The target is a topoisomerase C-terminal repeat-containing protein from the bacterium Trichlorobacter lovleyi; the chain used here may be one domain of it. The binder is a nanobody, a single antibody domain of 119 residues that reaches its target mainly through three loops, CDR1, CDR2 and CDR3. Both chains are numbered sequentially.

Target sequence: MSLKCPCCKEGQIEVREKNFFCENYVPEGGTEECNFILWRSDLEKFGRAKLTEEEAIKLIRGEQIELKGLKSKAGNKFDCRGELAEMVGLDEKKRWQVKFVFETERRVLGE

Starting binder sequence: QVQLQESGGGLVQSGGSLRLSCAASRNISNFLNIGWYRQAPGNQRELVASINRRGRTKYVDSVKGRFTISRDIAENTVYLQMNSLNPEDTAVYYCKGVGDYNDILRAYWGKGTQVTVSS

Co-folded model of the target and the binder:
């Protein structure tokens, strides 16, 4: 079973003790170079255990995972789902991270 | 420590050929990818060609059909065969490898070799 990189669409994903990364990954590369790396510790700042291989596989395939018992900066616990996204950090660099998906009120057409 | 050393640069007439070599101090099969970049004065360093661990190659459009990247694992060396050279190929050529050492993915650069193409 091989996963294809969500960034470059060509590379295979390597599994390491601390992260999952594309075989074509180039650190601090230009826009034409692959930047896919996902750290198992991505959610530790929210009090969550490291991502498992099973969770990473789901994320890379575009599936959501359930996230329970997260902690905000204020210390409040919350639950949500997570999905993989390329996000822009405060340093304006793009990184692949788990993006939180909060349940929103759904509207049924013709309510 | 990872060290990359380029050689094979020089002065060549337009239409000529050169073969660049990049010797690595560590087994080149341990790099995720290794490639050639070039920088002309006043320009940004740009990718020329790269080869990944599975042997897949990538070339910038301006060199396709003229340049060939290859590797010799036994000699621990990556090559760039440059044919049909023109003055626009004049630049310092750098070898770059991306390695995974102690769970840190890092780019390692050689010091560069000058290629000058005269008319």
């Amino acid at each position: 079973m091989s996963l294809k990189c969500p960034c470059c669409k060509e590379g295979q994903i390597e599994v390491r003790e601390k992260n999952f990364f594309c075989e074509n990954y180039v650190p601090e590369g230009g826009t034409e170079e692959c930047n896919f790396i996902l750290w198992r510790s991505d959610l530790e700042k929210f009090g969550r255990a490291k991502l498992t291989e099973e969770e990473a596989i789901k994320l890379i395939r575009g599936e959501q995972i359930e996230l329970k018992g997260l902690k905000s900066k204020a210390g409040n616990k919350f639950d949500c789902r997570g999905e993989l996204a390329e996000m822009v950090g405060l340093d304006e660099k793009k990184r692949w991270q788990v993006k939180f998906v909060f349940e929103t009120e759904r509207r049924v057409l013709g309510e | 420590q990872v060290q990359l050393q380029e050689s094979g640069g020089g002065l060549v007439q337009s239409g000529g050929s050169l073969r660049l070599s990049c010797a690595a101090s560590r087994n080149i099969s341990n790099f995720l990818n290794i490639g050639w970049y070039r920088q002309a004065p006043g320009n940004q360093r740009e990718l020329v060609a790269s080869i990944n661990r599975r042997g897949r190659t990538k070339y910038v459009d301006s060199v396709k059909g003229r340049f060939t990247i290859s590797r010799d694992i036994a000699e621990n060396t990556v090559y760039l065969q440059m044919n049909s050279l023109n003055p626009e190929d004049t630049a310092v050529y750098y070898c770059k490898g991306v390695g995974d050492y102690n769970d840190i993915l890092r780019a390692y650069w050689g010091k560069g070799t000058q290629v000058t193409v005269s008319s």

The site on the target mixes strands and loops. Phe21, Ile37 and Trp39 offer nonpolar surface, and Tyr25, Val26 and Pro27 extend it along a loop. Around them lie charges: Glu14, Glu17, Glu23, Glu32 and Glu33 are acidic, while Arg16 and Lys18 are basic. In the starting pose, the binder's CDR1 and CDR2 lay near target Glu23 and Asn24, and its CDR3 spanned the nonpolar patch and target Arg16.

All structures and all effects on binding described here were computed by a prediction model; none was measured in a laboratory.

The starting design was the first incumbent, and each variant was compared with the incumbent of its moment.

### Variant 1: positions 58 and 103

The swaps were lysine 58 to phenylalanine, in CDR2, and aspartate 103 to tyrosine, in CDR3. Predicted outcome: loss of affinity. The incumbent stayed.

Lys58 had hydrogen-bonded to the backbone of target Glu32, while Asp103 sat near target Glu17, a like charge. The model found no reliable placement for the variant, so its new contacts cannot be read. Phenylalanine's nonpolar side chain could not replace the lysine's hydrogen bond, which may have contributed, but the two swaps were not separated.

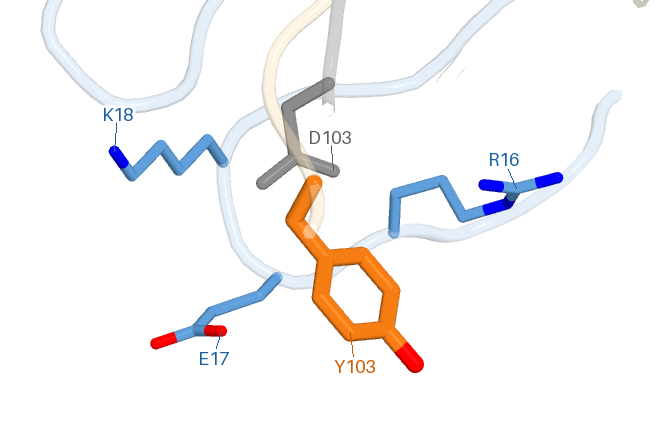
Close-up of aspartate 103 to tyrosine, with the old side chain in gray, the new one in orange and target residues Arg16, Glu17 and Lys18 in blue. In every panel, a dashed line is a polar contact in that particular model; a bond that most other predictions lack is treated as absent in the text.

### Variant 2: positions 96 and 105

Two CDR3 swaps came together: lysine 96 to leucine and leucine 105 to proline. Against the incumbent, the variant was predicted to be better, and it became the new incumbent.

Lys96 had paired with target Glu33; Leu96 only grazed target Val26. Pro105 kept Leu105's contacts with target Phe21 and Tyr25 and added Ile37. Nearby, Asp103 gained a backbone hydrogen bond to target Asn19, while Arg53 lost its salt bridge with target Glu14. The wider nonpolar contact at 105 may have outweighed the lost charge pairs, though neither swap was tested alone.

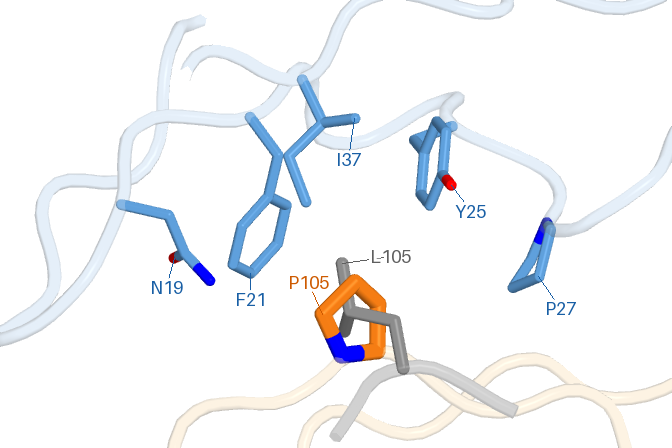
Close-up of leucine 105 to proline, with target residues Asn19, Phe21, Tyr25, Pro27 and Ile37.

### Variant 3: positions 32, 56, 106 and 107

The swaps were leucine 32 to tyrosine in CDR1, arginine 56 to histidine in CDR2, and arginine 106 to glutamate and alanine 107 to tyrosine in CDR3. With them in place, the binder was predicted to underperform the incumbent, which stayed.

Tyr32 still covered target Phe21 and added contacts with Glu14 and Arg16, including a hydrogen bond to Arg16. Tyr107 kept target Pro27 and gained Tyr25. Positions 56 and 106 lost only faint contacts. Elsewhere, however, Lys58 lost its hydrogen bond to target Glu32, Val98 lost Val26 and Asp100 lost Phe21. The bulkier side chains may have disturbed these neighbors, but the contacts do not settle it.

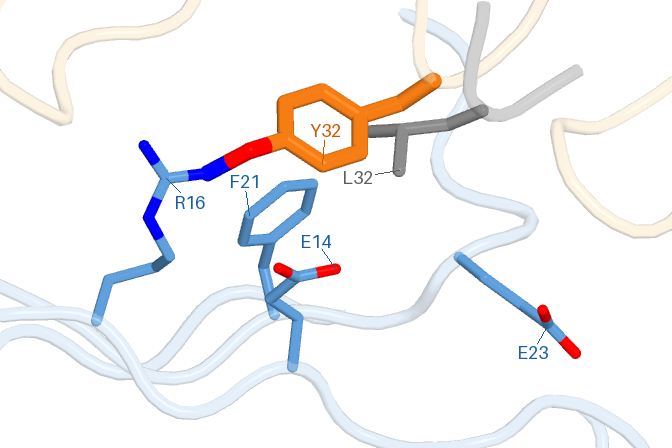
Close-up of leucine 32 to tyrosine, with target residues Glu14, Arg16, Phe21 and Glu23.

### Variant 4: position 100

There was a single swap, aspartate 100 to valine, in CDR3. With it, the binder was expected to bind more tightly, and the variant became the incumbent.

Asp100 had formed a salt bridge with target Arg16 while lying against Phe21. Val100 gave up the charge pair but stayed in contact with both residues. Because this swap stood alone, the predicted gain belongs to it. A likely reason is that a nonpolar side chain suits the aromatic Phe21 better than a charged one.

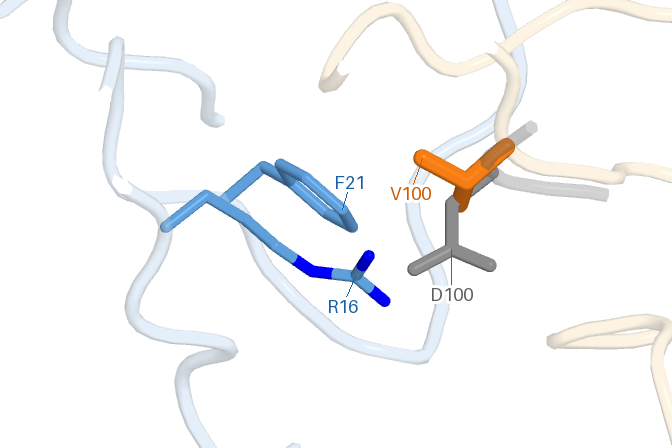
Close-up of aspartate 100 to valine, with target residues Arg16 and Phe21.

### Variant 5: positions 54, 96, 102 and 103

The swaps were arginine 54 to tyrosine in CDR2, and leucine 96 to tyrosine, asparagine 102 to proline and aspartate 103 to glutamine in CDR3. Predicted outcome: a large loss of affinity. The incumbent stayed.

Arg54 had paired with target Glu23 and rested on Gln12; Tyr54 merely brushed Glu14. Gln103 kept several of Asp103's contacts but lost those with Arg16 and the backbone of Lys18. Positions 96 and 102 had little contact before or after. Asn33 and Asn52 also lost their hydrogen bonds to target Tyr25 and Asn24. Uncharged tyrosine cannot form a salt bridge with Glu23, a plausible part of the loss.

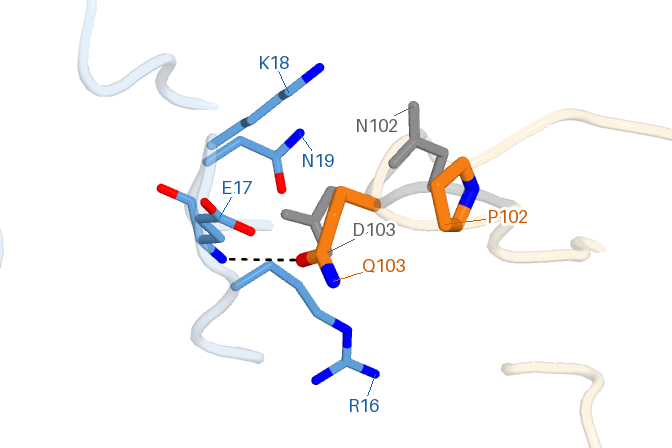
Close-up of asparagine 102 to proline and aspartate 103 to glutamine, with target residues Arg16, Glu17, Lys18 and Asn19.

### Variant 6: positions 100 and 105

Two CDR3 swaps were made: valine 100 to proline and proline 105 to leucine. Against the incumbent, the variant was predicted to be far worse, and the incumbent stayed.

Pro100 lost the contacts Val100 had made with target Arg16 and Phe21. Leu105 kept Phe21 and Tyr25 but let go of Ile37. Leu32 shifted from target Glu14 toward Glu23 and Tyr25, and Arg53 lost its salt bridge with Glu14. The shrunken nonpolar contact probably mattered, but the pair leaves each swap's share unknown.

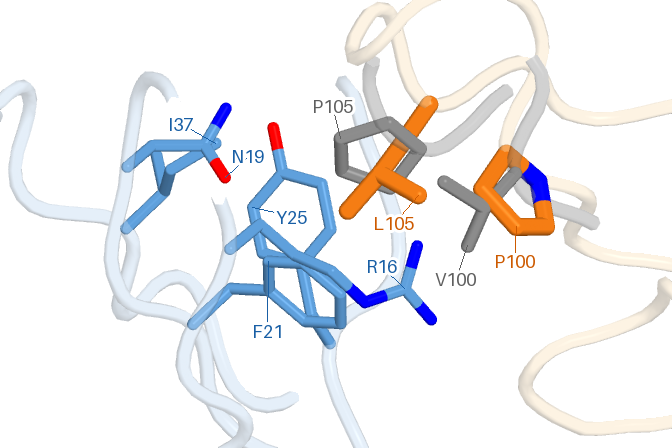
Close-up of valine 100 to proline and proline 105 to leucine, with target residues Arg16, Asn19, Phe21, Tyr25 and Ile37.

### Variant 7: positions 98, 102, 103 and 105

Four CDR3 swaps came together: valine 98 to isoleucine, asparagine 102 to threonine, aspartate 103 to valine and proline 105 to glutamate. With them in place, the binder was predicted to underperform the incumbent by a wide margin. The incumbent stayed.

Before, Val98 had covered target Val26 and Pro27, Asp103 had hydrogen-bonded to the backbones of Glu17 and Lys18, and Pro105 had touched Phe21, Tyr25 and Ile37. The variant's pose was too uncertain to show what replaced them. A charged glutamate is a poor match for that nonpolar patch, which may be one cause among several.

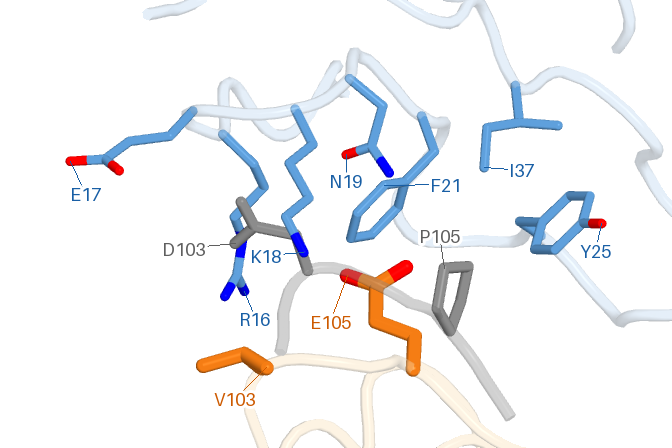
Close-up of aspartate 103 to valine and proline 105 to glutamate, laid onto the earlier design's pose, with target residues Arg16, Glu17, Lys18, Asn19, Phe21, Tyr25 and Ile37.

### Variant 8: positions 34 and 102

The swaps were isoleucine 34 to methionine in CDR1 and asparagine 102 to aspartate in CDR3. With them, the binder was expected to bind more tightly, and the variant became the incumbent.

Residue 34 had no lasting contact with the target before or after. Asn102 had only skimmed target Lys18, whereas Asp102 formed a salt bridge with it. Asn33 lost hydrogen bonds to the backbones of target Glu23 and Tyr25. The new pairing of opposite charges is the likeliest source of the gain, though a contribution from Met34 cannot be excluded.

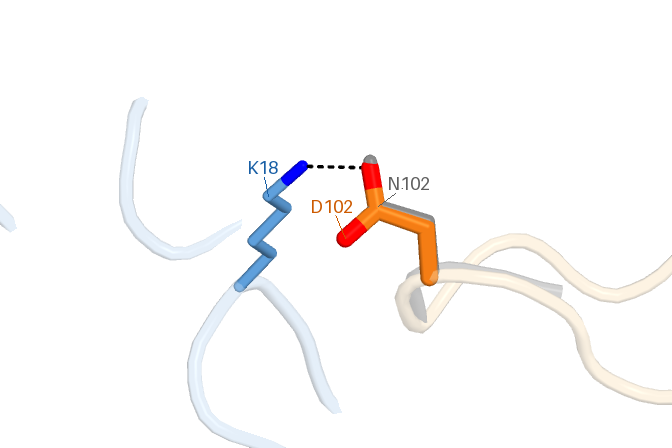
Close-up of asparagine 102 to aspartate, with target residue Lys18.

### Variant 9: positions 28 and 96

The swaps were isoleucine 28 to leucine in CDR1 and leucine 96 to lysine in CDR3. Predicted outcome: no real change in affinity. The incumbent stayed.

Residue 28 did not touch the target in either form. Leu96 had rested on target Val26; Lys96 instead paired with Glu33. Asn33 regained its hydrogen bonds to the backbones of Glu23 and Tyr25, while Val100 lost Arg16. A nonpolar contact traded for a charge pair may simply have balanced out.

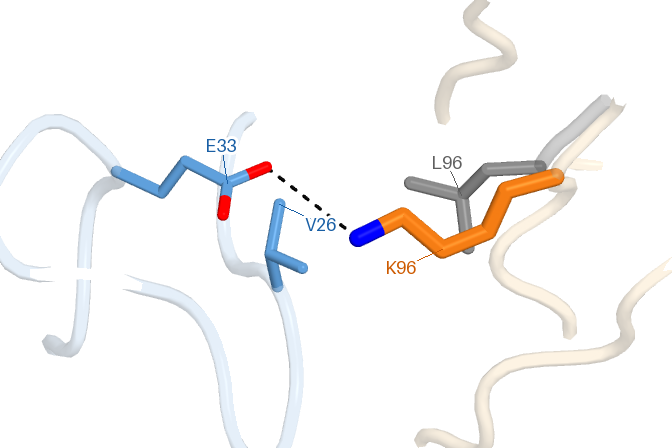
Close-up of leucine 96 to lysine, with target residues Val26 and Glu33.

### Variant 10: positions 56 and 103

The swaps were arginine 56 to serine in CDR2 and aspartate 103 to serine in CDR3. Against the incumbent, the variant was predicted to be equivalent, so the incumbent stayed.

Residue 56 grazed target Glu10 in both forms. Ser103 kept its contact with target Lys18 and the backbone hydrogen bond to Asn19, but lost Arg16 and the side-chain hydrogen bonds to the backbones of Glu17 and Lys18. It also removed a negative charge from beside Glu17, and that relief may have offset the losses.

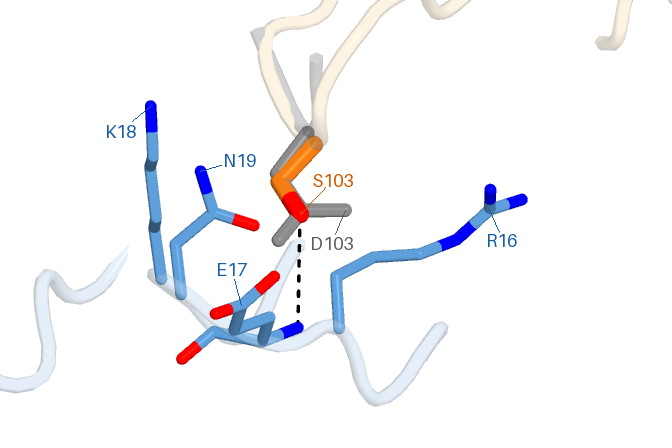
Close-up of aspartate 103 to serine, with target residues Arg16, Glu17, Lys18 and Asn19.

### Variant 11: positions 33, 54, 56 and 100

The swaps were asparagine 33 to tyrosine in CDR1, arginine 54 to glycine and arginine 56 to lysine in CDR2, and valine 100 to phenylalanine in CDR3. With them in place, the binder was predicted to fall far short of the incumbent, which stayed.

Tyr33 lay against target Asn24 and Val26 but lost Asn33's hydrogen bond to the backbone of Asn24. Lys56 gained a salt bridge with Glu10, and Phe100 still covered Arg16 and Phe21. Gly54, however, has no side chain to pair with Glu23 as Arg54 had. That loss may weigh heavily, but four swaps were mixed.

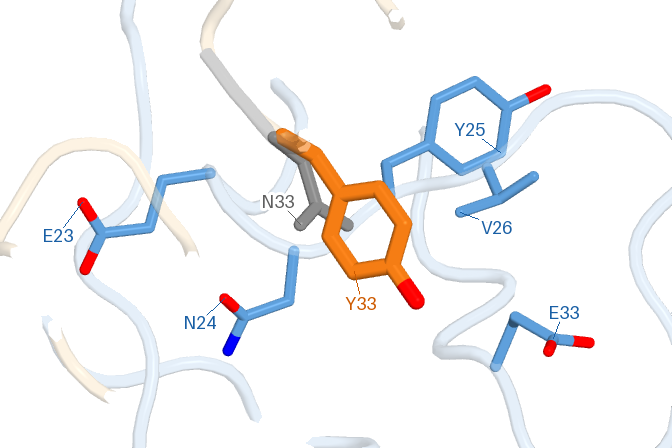
Close-up of asparagine 33 to tyrosine, with target residues Glu23, Asn24, Tyr25, Val26 and Glu33.

### Variant 12: positions 29, 53, 96 and 99

The swaps were serine 29 to phenylalanine in CDR1, arginine 53 to lysine in CDR2, and leucine 96 to lysine and glycine 99 to tryptophan in CDR3. With them, the binder was expected to bind more tightly, and the variant became the incumbent.

Residues 29, 53 and 99 made no lasting contact with the target in either form, and Lys96 touched Val26 less than Leu96 had. The gains lay elsewhere: Asn33 recovered its hydrogen bonds to the backbones of target Glu23 and Tyr25, and Asp103 formed a salt bridge with Arg16. The contacts do not show how the swaps produced this, or which one mattered.

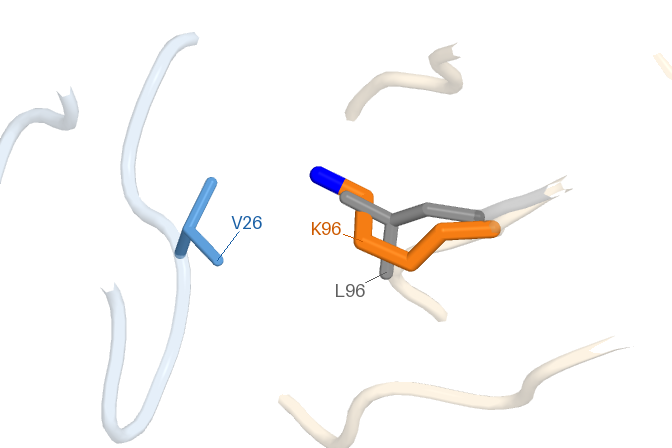
Close-up of leucine 96 to lysine, with target residue Val26.

### Variant 13: position 103

The single swap was aspartate 103 to threonine, in CDR3. Predicted outcome: loss of affinity. The incumbent stayed.

Thr103 still touched target Arg16 and Lys18 and kept the backbone hydrogen bond to Asn19. It lost the salt bridge with Arg16 and the hydrogen bonds to the backbones of Glu17 and Lys18, and neighboring Asp102 lost its salt bridge with Lys18. Here the predicted loss belongs to one swap, probably because uncharged threonine cannot pair with Arg16.

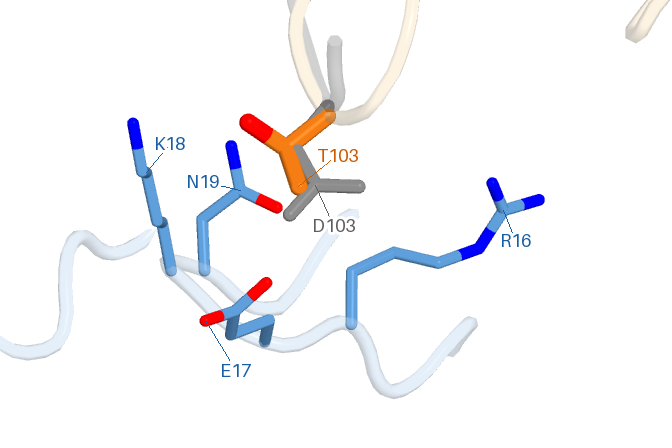
Close-up of aspartate 103 to threonine, with target residues Arg16, Glu17, Lys18 and Asn19.

### Variant 14: positions 52 and 98

The swaps were asparagine 52 to leucine in CDR2 and valine 98 to leucine in CDR3. Against the incumbent, the variant was predicted to be far worse, and the incumbent stayed.

Asn52 had hydrogen-bonded to target Glu23 and Asn24; Leu52 merely lay against Glu23. Leu98 kept Pro27 but lost Val26. The whole binder shifted, bringing new salt bridges from Arg45 to Glu33 and Arg56 to Glu23, while Tyr37 lost its hydrogen bond to Glu33. Leucine's side chain cannot hydrogen-bond, which may explain part of the loss.

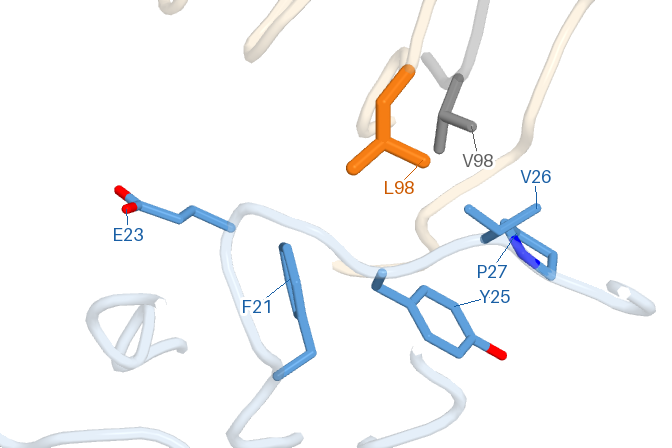
Close-up of valine 98 to leucine, with target residues Phe21, Glu23, Tyr25, Val26 and Pro27.

### Variant 15: positions 33, 52, 54 and 104

The swaps were asparagine 33 to glycine in CDR1, asparagine 52 to aspartate and arginine 54 to glutamate in CDR2, and isoleucine 104 to alanine in CDR3. With them in place, the binder was predicted to underperform the incumbent by a wide margin. The incumbent stayed.

Gly33 lost the hydrogen bonds to the backbones of target Glu23 and Tyr25, and Asp52 kept only a faint touch on Asn24. Ala104 did settle against Trp39. Glu54 replaced a salt bridge with Glu23 by two like charges, whose repulsion probably hurt, although the swaps were not separated.

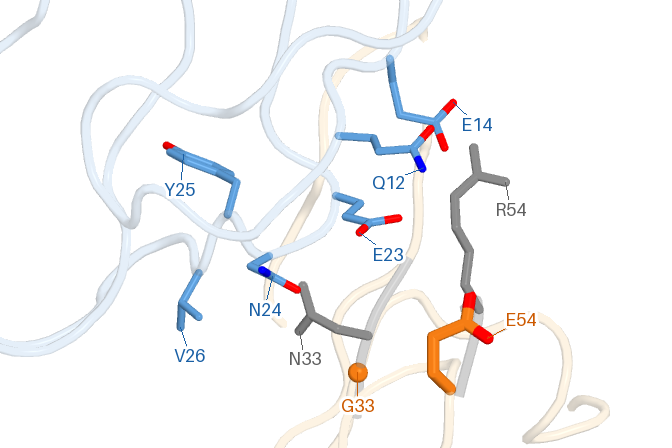
Close-up of asparagine 33 to glycine and arginine 54 to glutamate, with target residues Gln12, Glu14, Glu23, Asn24, Tyr25 and Val26.

### Variant 16: positions 100 and 103

Two CDR3 swaps were made: valine 100 to threonine and aspartate 103 to glycine. With them, the binder was expected to bind far less tightly, and the incumbent stayed.

Val100 had rested on target Phe21; Thr100 scarcely reached it. Gly103 kept only the backbone hydrogen bond to Asn19. With no side chain, glycine could not supply aspartate's salt bridge to Arg16 or its other hydrogen bonds, a likely part of the loss.

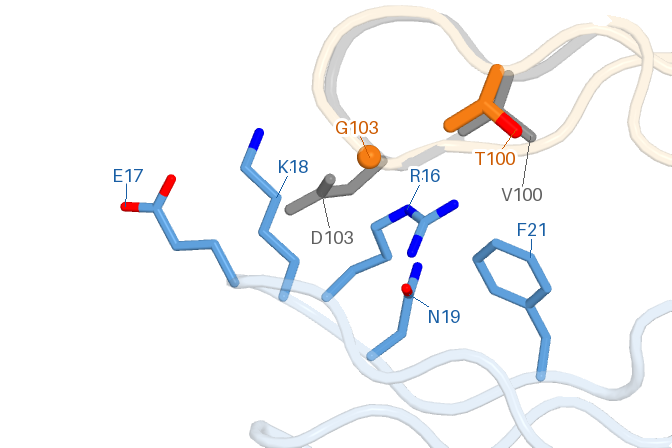
Close-up of valine 100 to threonine and aspartate 103 to glycine, with target residues Arg16, Glu17, Lys18, Asn19 and Phe21.

### The final design

Variant 12 was the overall best, predicted to bind far more tightly than the starting design. It differed from the start at seven positions: Phe29, Met34, Lys53, Trp99, Val100, Asp102 and Pro105. Residue 96 had returned to its original lysine.

Final binder sequence: QVQLQESGGGLVQSGGSLRLSCAASRNIFNFLNMGWYRQAPGNQRELVASINKRGRTKYVDSVKGRFTISRDIAENTVYLQMNSLNPEDTAVYYCKGVWVYDDIPRAYWGKGTQVTVSS

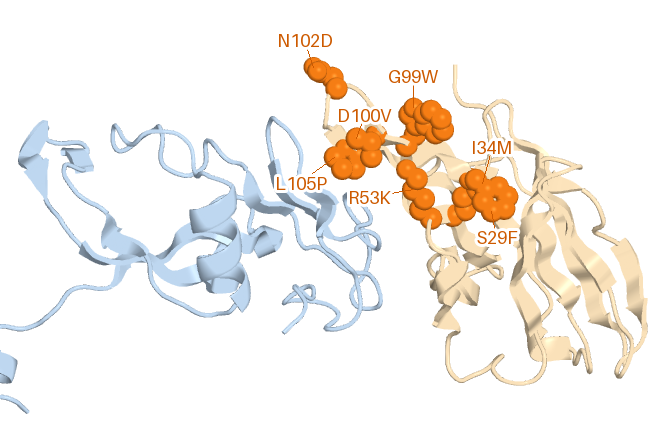
The whole final complex, with the target in pale blue, the binder in pale orange and the side chains that differ from the start as orange spheres.

### What this target wants from a binder

The predictions favored a nonpolar center in CDR3. Valine at 100 has the clearest support, since it beat aspartate alone; proline, phenylalanine and threonine there all appeared in losing variants. Proline at 105, facing target Phe21, Tyr25 and Ile37, and valine at 98, facing Val26 and Pro27, were also favored, but only in mixed variants.

Around that center, charge should complement the target. Arginine at 54 faced Glu23, and every variant replacing it was predicted to be far worse, always alongside other swaps. Aspartate at 102 suited Lys18. Aspartate at 103 suited Arg16 in the final design, where threonine alone cost affinity, although serine had matched it in an earlier incumbent.

Asparagines at 33 and 52 supplied hydrogen bonds near target Glu23, Asn24 and Tyr25, and replacing them never helped. Lysine at 58 reached the backbone of Glu32, but was tested only once, in a pair. Position 96 tolerated both leucine and lysine.

The predictions advise against negative charge facing Glu23 or the nonpolar patch, and against glycine where a side chain does the work. They also caution that new contacts alone do not ensure a gain: several losing variants made them while giving up others.